# Antibody changes around a loop aspartate of a helix-turn-helix protein

An aspartate in a loop marks this site on the target, a helix-turn-helix domain protein from Bacillota. In the starting antibody Fv, a lysine, an arginine and a serine converge on it. Every statement about binding here comes from assessing modelled interfaces, so structures and outcomes alike are computed, not measured.

Target sequence: MVHQNVERIRRAKGITKTHLAKILGLSLQGYRHITCGQVRLDVERLQIIANVLDVEPGIFFDDKLTDSVIKSMNQSKTA

Starting design: VH: QVQLVQSGAEVKKPGASVKVSCKASGYIFTSSSMHWVRQAPGQGLEWIGKIRPYNGDTHFNQKFEDRATLTVDRSTSTVYMELSSLRSEDTAVYYCAKGTKVRMFYWGQGTTVTVSS VL: DIQMTQSPSSLSASVGDRVTITCRTSGNIDDELAWYQQKPGKAPKLLIYNADTLEDAVPSRFSGSGSGTDYTLTISSLQPEDFATYYCQHYSDTSYTFGGGTKVEIK

Predicted starting complex, target first:
Amino acid sequence: MVHQNVERIRRAKGITKTHLAKILGLSLQGYRHITCGQVRLDVERLQIIANVLDVEPGIFFDDKLTDSVIKSMNQSKTA
Amino acid sequence: QVQLVQSGAEVKKPGASVKVSCKASGYIFTSSSMHWVRQAPGQGLEWIGKIRPYNGDTHFNQKFEDRATLTVDRSTSTVYMELSSLRSEDTAVYYCAKGTKVRMFYWGQGTTVTVSS
Amino acid sequence: DIQMTQSPSSLSASVGDRVTITCRTSGNIDDELAWYQQKPGKAPKLLIYNADTLEDAVPSRFSGSGSGTDYTLTISSLQPEDFATYYCQHYSDTSYTFGGGTKVEIK
């Protein structure tokens, strides 16, 4: 859940997997292991991800809050 | 709908300070950083700094580090930019902008600050 | 901090022309670059992010290219509404530097 919401928000905000891997000191494959759930996402890495994505970490724990963030990344002109 | 509404125009004397507000609505306030960018008359865009509302962390352009202060009031979803020790060259339009590190695509209407003796 | 040089500072072109604007950086920014359009009296509008990704609702005549330290904005067929000033911006470090701008004037 959290690792899936990290990927959802990363895509919406336009941050690349390569960029997050670089900031985390990981290979791209190392990053993929975390986001697929094979390697546990620890709280220190989550904090780094939250800072890079400019998102309060608690949002990743809630699917509805994550949905709201993604919706706000759509074009404002359609409103 | 995302809206950023800035406070009105200011006229200041050299040596004074100015505090510009940016009230955010239409999104989760703690889900995005707020950037401040200025533009002097006839000049280009100049990034001042950013703040993360969820924890108050700030980053500044080195040029402004000793004169600029960014604060947030989470209860009103408002960000404040204060610039001290004003000079005539600080005359500019000041914008707040919502976005991520890569996408600043919601901008306030701008606040004109004029510094004159 | 990574410095940016944007060129040209201004250009004149006719409707239908292909226009090219260049940004060069003092160090590798790994495609962490955006392009903005600004019309007089208005806030800037994001066109392109991550060097080549078009922002939604931006016309397809705008494109971005480049890598490393050299980046280009191209307008394939200039329209009257494209009369504006264009800025590149990098976000590869904490400074979020803008280029000096390119004013595009219609002949």

HC and LC mark the antibody's heavy and light chains, and numbering is sequential along each chain. Each step modifies the working design, the best one so far.

## 1. HC R52Y, K101S and Y106H

With HC R52Y, K101S and Y106H, the antibody is predicted to bind far more weakly than the starting design. Originally, HC Arg52 in CDR-H2 forms a salt bridge with target Asp54. In CDR-H3, HC Lys101 meets target Ile15 and His19, while HC Tyr106 grazes target Ser72 and Gln75. The variant cannot be placed reliably, and the three effects are not separable here.

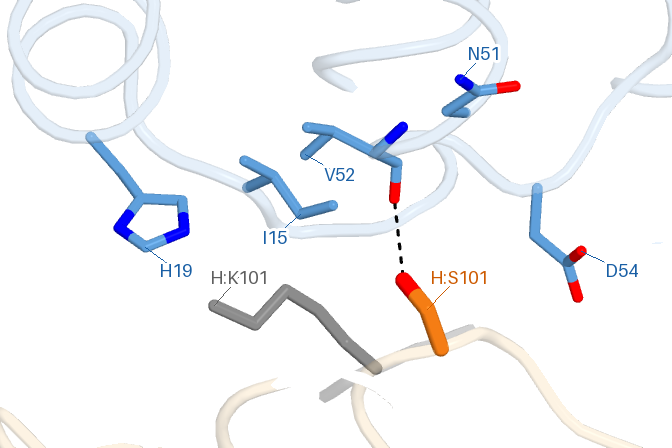
HC K101S, with the old side chain gray, the new one orange, and target residues including Ile15 and His19 blue. Each close-up shows one of several predicted models, with close polar atoms joined by dashes; the text counts only contacts that most of the models share.

## 2. HC R52Y

HC R52Y alone is expected to reduce affinity sharply. The arginine pairs with target Asp54 and hydrogen-bonds to the backbone of target Asn51. The tyrosine variant has no dependable pose, but a neutral ring cannot form that salt bridge, which is a likely cause. This change could account for step 1 by itself.

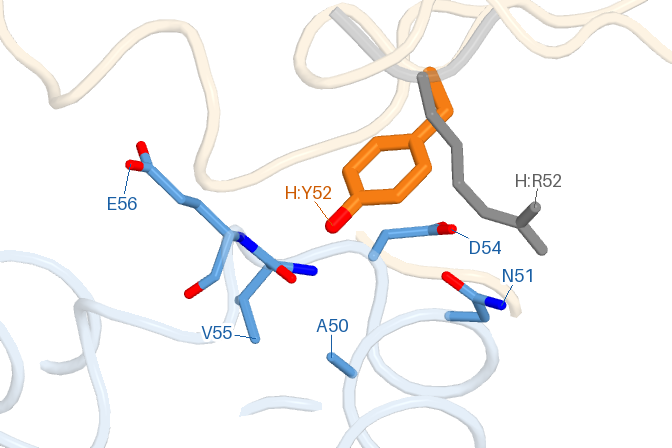
HC R52Y with target Asn51, Asp54 and Glu56.

## 3. HC F105Y

HC F105Y, in CDR-H3, leaves predicted affinity about the same and is not kept. Either ring rests against target Met73, so the hydroxyl appears to add little. Elsewhere, HC Lys101 loses its hydrogen bond to target His19, and HC Arg103 approaches the like charge of target Lys77, without evident net cost.

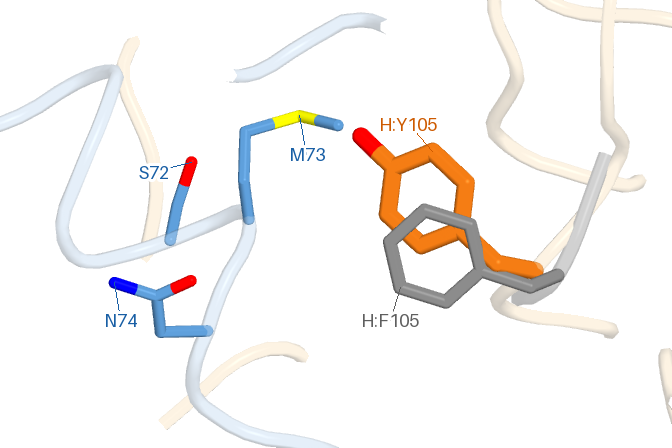
HC F105Y with target Ser72, Met73 and Asn74.

## 4. HC K101F and R103P

Combining HC K101F and R103P is expected to give a much weaker binder. In the starting CDR-H3, the lysine hydrogen-bonds to target His19 and the arginine to the backbone of target Ala12. Neither new side chain can donate such a bond, and proline may also distort the loop, although the new arrangement is uncertain.

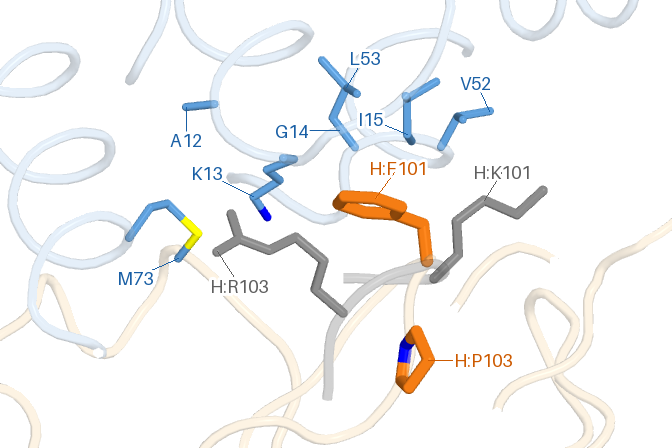
HC K101F and R103P with target Ala12 to Ile15.

## 5. HC R103F

The HC R103F variant is predicted to bind more weakly, so the starting design stays. No reliable complex emerges. Phenylalanine cannot reproduce the arginine's hydrogen bond to the backbone of target Ala12, which suggests that this helix end suits a polar donor better than a hydrophobic ring.

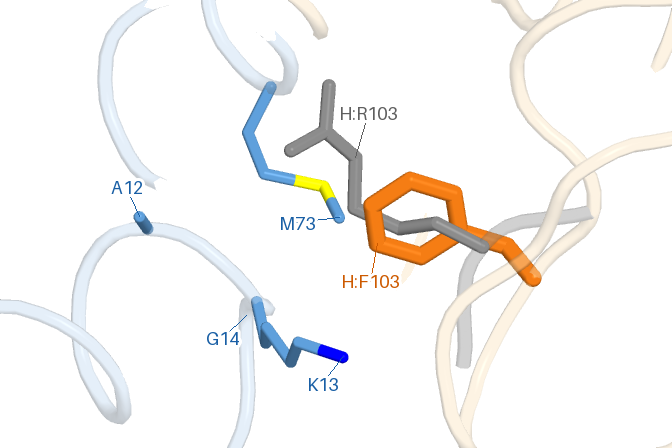
HC R103F with target Ala12, Lys13, Gly14 and Met73.

## 6. HC T100G

HC T100G is expected to enhance affinity and enters the working design. The CDR-H3 threonine lies against target Lys13 and hydrogen-bonds to its backbone, whereas glycine only brushes target Asp54. HC Arg103 gains contact with target Met73, but HC Lys101 loses its bond to target His19 and HC Val102 leaves target Gly14. These contacts do not explain the gain; glycine may let the loop adopt a less strained shape.

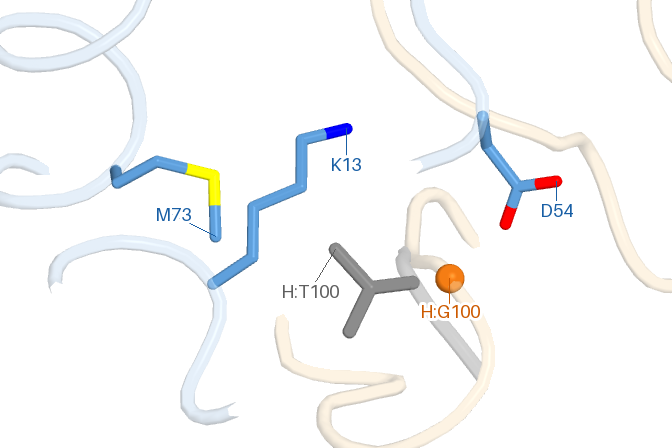
HC T100G with target Lys13, Asp54 and Met73.

## 7. HC K101G and F105D, LC D31K

With HC K101G, HC F105D and LC D31K, the antibody is predicted to bind more tightly, and all three carry forward. HC Lys101 lies against target Ile15, while the glycine replacing it hydrogen-bonds through its backbone to target Asp54. HC Asp105 only skims target Met73 and Lys77, where the ring had leaned on Met73 and Ser76.

HC Val102 regains target Gly14, and HC Arg103 loses target Met73. Position 31 in CDR-L1 makes no lasting contact in either form. The new backbone bond is a plausible contributor, but no change is isolated.

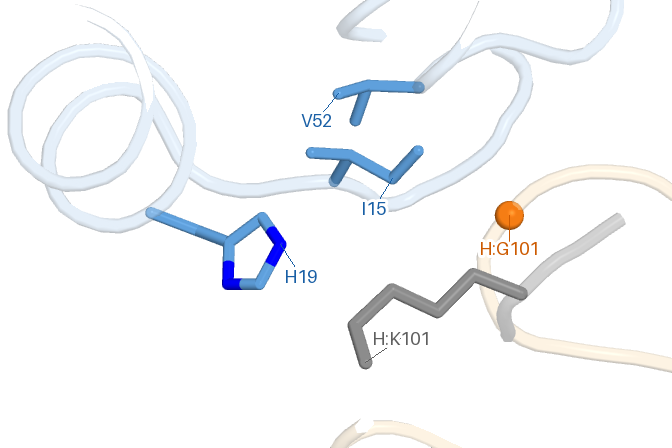
HC K101G with target Ile15, His19 and Val52.

## 8. HC P53A and D105F

HC P53A with D105F is expected to leave affinity essentially unchanged, and neither is adopted. Position 53 in CDR-H2 has no steady contact as proline or alanine. The restored HC Phe105 makes none either, replacing the aspartate's marginal ones. Position 105 therefore seems unlikely to explain step 7.

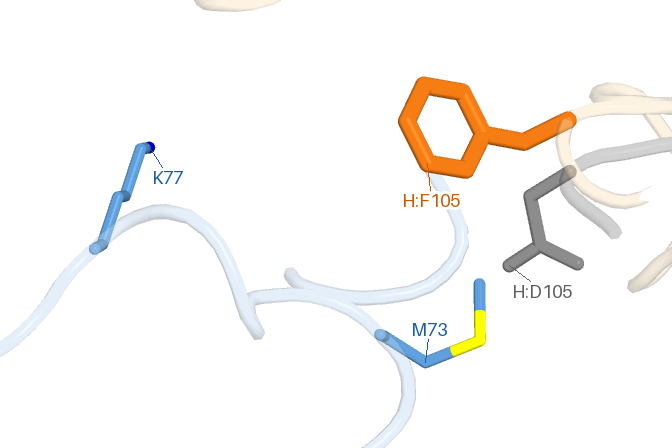
HC D105F with target Met73 and Lys77.

## 9. HC Y54L

HC Y54L is predicted to make binding far weaker. This CDR-H2 tyrosine hydrogen-bonds to target Gln47 and lies across target Glu56 and Pro57. Leucine has neither the hydroxyl nor the flat ring, and losing them probably explains why the variant finds no well-defined pose.

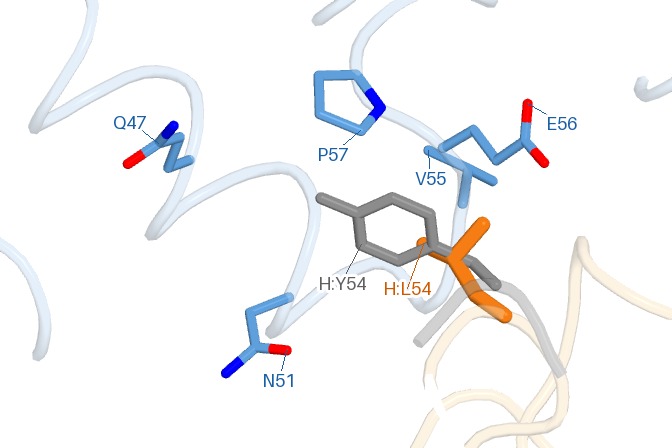
HC Y54L with target Gln47, Glu56 and Pro57.

## 10. HC G101T and R103S

Together, HC G101T and R103S are expected to reduce affinity greatly. HC Thr101 lacks the glycine's backbone bond to target Asp54 and only grazes target Ile15. HC Ser103 loses the bond to target Ala12, with no steady contact in its place. Threonine may restrict the backbone and serine may be too short, but their shares are unresolved.

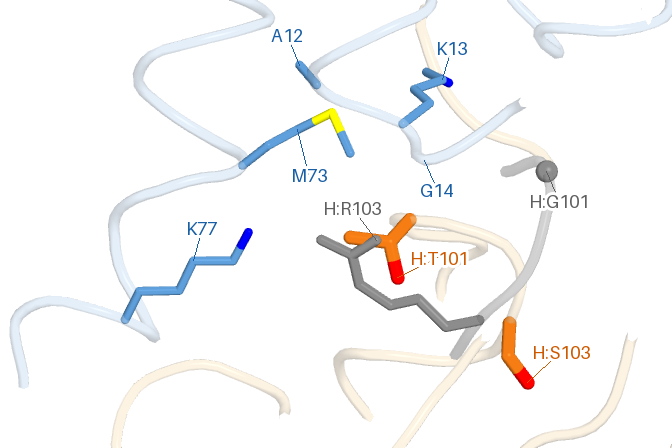
HC G101T and R103S, with the old binder laid onto the new pose, near target Ala12, Lys13 and Met73.

## 11. HC Y27Q and R103M, LC E32S

The combination of HC Y27Q, HC R103M and LC E32S is expected to be a far weaker binder. Beforehand, HC Tyr27 in CDR-H1 brushes target Ser72, HC Arg103 bonds to target Ala12, and LC Glu32 in CDR-L1 hydrogen-bonds to target His19. The new contacts are uncertain. Losing the arginine fits step 5, though the other changes may contribute.

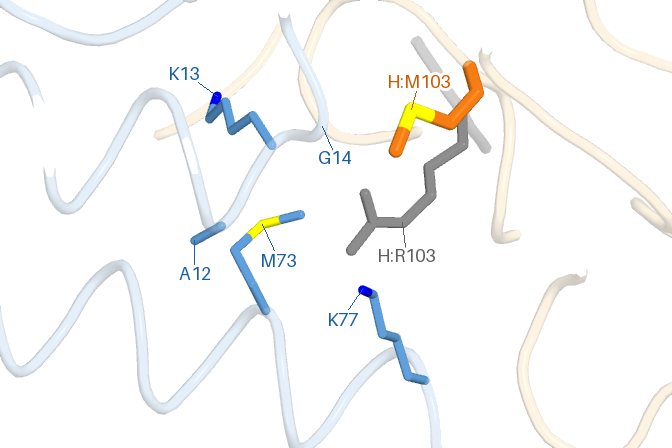
HC R103M with target Ala12, Met73 and Lys77.

## 12. HC I28K, S31G and Y106I

HC I28K, S31G and Y106I bring a large predicted loss of affinity. In the working design's CDR-H1, HC Ile28 sits against target Leu65 and Ser68, and HC Ser31 meets target Lys13 and Val69. HC Tyr106 hydrogen-bonds to the target backbone at Ser72 and Gln75. A charge beside leucine or the missing hydroxyl could be responsible, but there is no trustworthy pose to check.

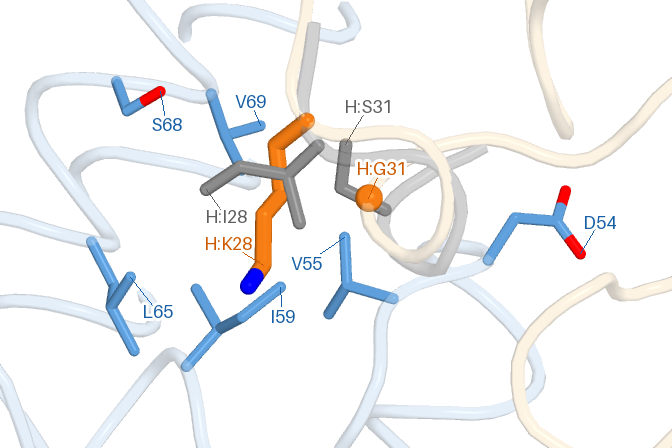
HC S31G and I28K with target Leu65, Ser68 and Val69.

## 13. HC R52E

With HC R52E, the antibody is predicted to bind much more weakly. The arginine engages target Asn51 and Asp54, whereas the glutamate variant cannot be positioned reliably. Repulsion from the aspartate is plausible, but neutral tyrosine also fares badly in step 2, pointing to loss of the arginine itself.

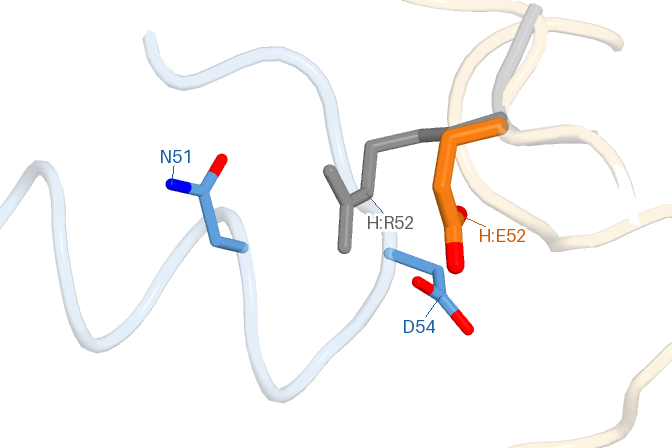
HC R52E, laid onto the earlier design's pose, with target Asn51 and Asp54.

## 14. HC V102P and M104L

HC V102P with M104L is expected to give a stronger binder, and both join the working design. HC Pro102 keeps the valine's contact with target Ile15 but not Gly14. Position 104 has no persistent target contact before or after. The contacts offer no clear explanation, though either change might stabilize the bound shape of CDR-H3.

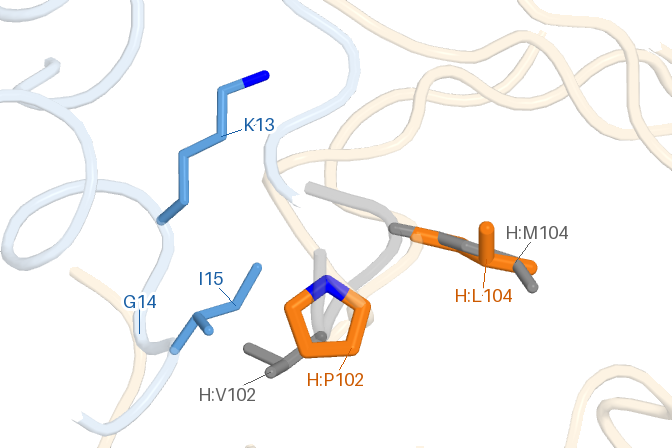
HC V102P and M104L with target Lys13, Gly14 and Ile15.

## 15. HC S33I and LC N50L

HC S33I and LC N50L are expected to reduce affinity steeply. HC Ser33 in CDR-H1 hydrogen-bonds to target Asp54, and LC Asn50 in CDR-L2 to the backbone of target Gly14. The variant's placement is unresolved, but hydrocarbon side chains cannot supply either bond and may leave polar target groups without partners.

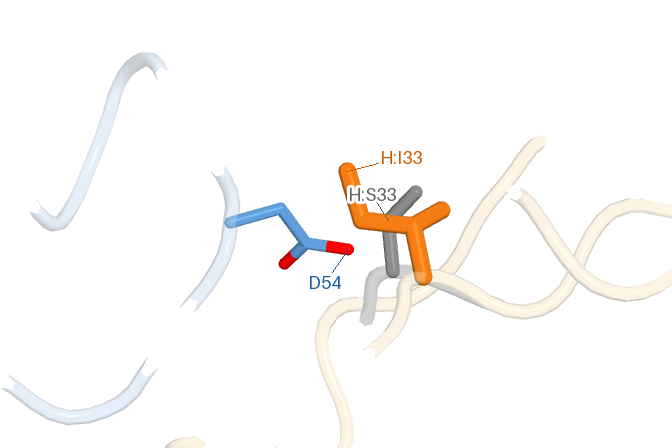
HC S33I with target Asp54.

## 16. HC S31G and LC D56G

The variant carrying HC S31G and LC D56G is predicted to bind about as tightly as the working design, which stays. HC Gly31 preserves the backbone bond to target Lys13 but loses target Val69, onto which HC Ile28 shifts from target Leu65. In CDR-L2, glycine retains only a trace of the aspartate's contact with target Lys77. Both side chains seem dispensable, which points to the other changes in step 12.

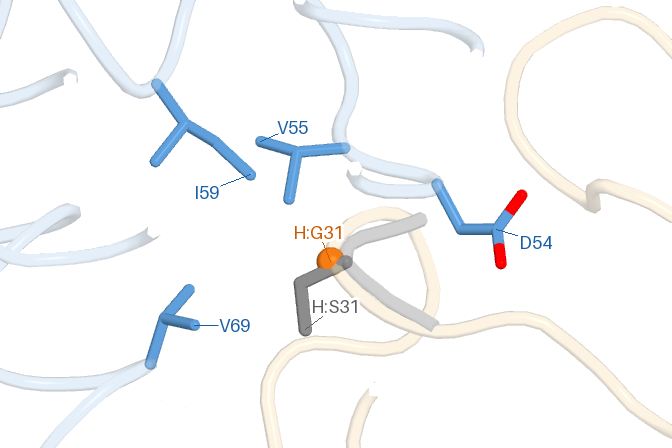
HC S31G with target Asp54, Ile59 and Val69.

## 17. HC S31F and S32T

HC S31F with S32T is predicted to weaken binding severely. These CDR-H1 serines make backbone hydrogen bonds with target Lys13 and Asp54, respectively, and the variant has no convincing pose. Since glycine is tolerated at position 31, crowding from added bulk is a reasonable inference, although either change could cause it.

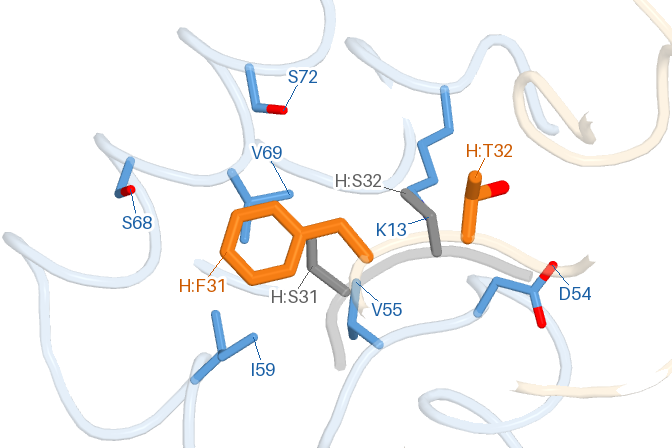
HC S31F and S32T with target Lys13, Asp54 and Val69.

## 18. HC S31F, Y54R and Y106H

HC S31F, Y54R and Y106H are expected to yield a much weaker binder and are not kept. In the working design, HC Ser31 adjoins target Val69, and HC Tyr106 hydrogen-bonds to target Gln75. HC Tyr54 bonds to target Gln47 and Asn51 while covering Val55 to Pro57. The new geometry is unreliable, but the result echoes steps 9 and 17 without isolating a cause.

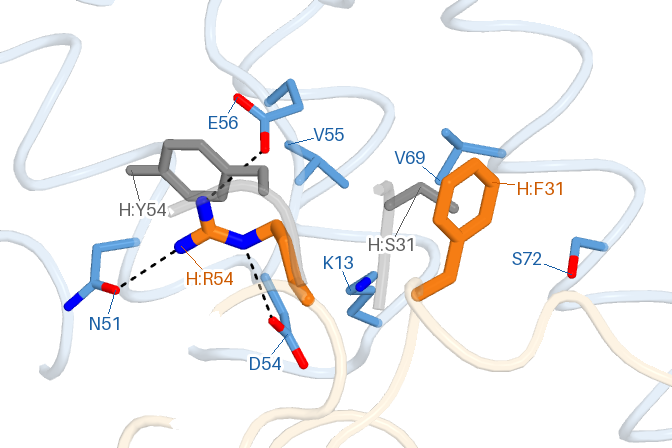
HC S31F and Y54R with target Lys13, Asn51, Glu56 and Val69.

## The resulting design and what the target favors

The best design is that of step 14, which is predicted to bind far more tightly than the start. It carries HC T100G, K101G, V102P, M104L and F105D, plus LC D31K.

Final design: VH: QVQLVQSGAEVKKPGASVKVSCKASGYIFTSSSMHWVRQAPGQGLEWIGKIRPYNGDTHFNQKFEDRATLTVDRSTSTVYMELSSLRSEDTAVYYCAKGGGPRLDYWGQGTTVTVSS VL: DIQMTQSPSSLSASVGDRVTITCRTSGNIDKELAWYQQKPGKAPKLLIYNADTLEDAVPSRFSGSGSGTDYTLTISSLQPEDFATYYCQHYSDTSYTFGGGTKVEIK

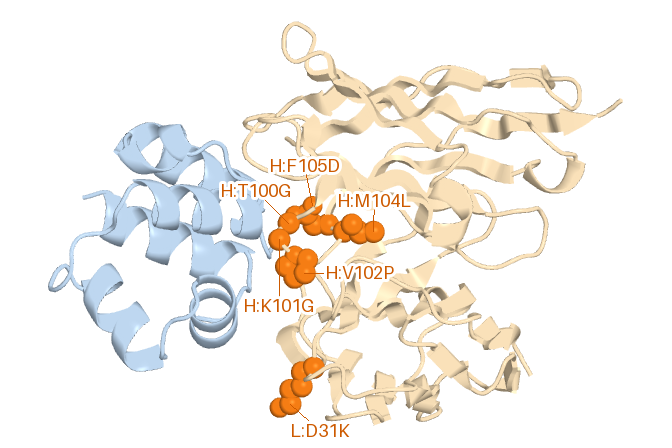
The final complex, with the target pale blue, the binder pale orange and side chains that differ from the start as orange spheres.

The predictions favor a positive, hydrogen-bonding pocket for target Asp54, built from HC Lys50, Arg52 and Ser33 and the backbone of HC Ser32. Beside it, HC Thr30 and framework Arg74 hold target Glu56, and HC Tyr54 supplies a ring for target Val55 to Pro57 and a hydroxyl for Gln47 and Asn51. The target backbone from Ala12 to Gly14 takes polar donors, HC Arg103 and LC Asn50, while hydrophobic HC Ile28 and Pro102 meet target Leu65 and Ile15.

In CDR-H3, the models prefer Gly-Gly-Pro at positions 100 to 102, possibly for its shape, and tolerate varied residues at 105. They argue against replacing HC Arg52, Tyr54 or Arg103 and, on the evidence of combined changes only, against adding bulk at HC positions 31 to 33.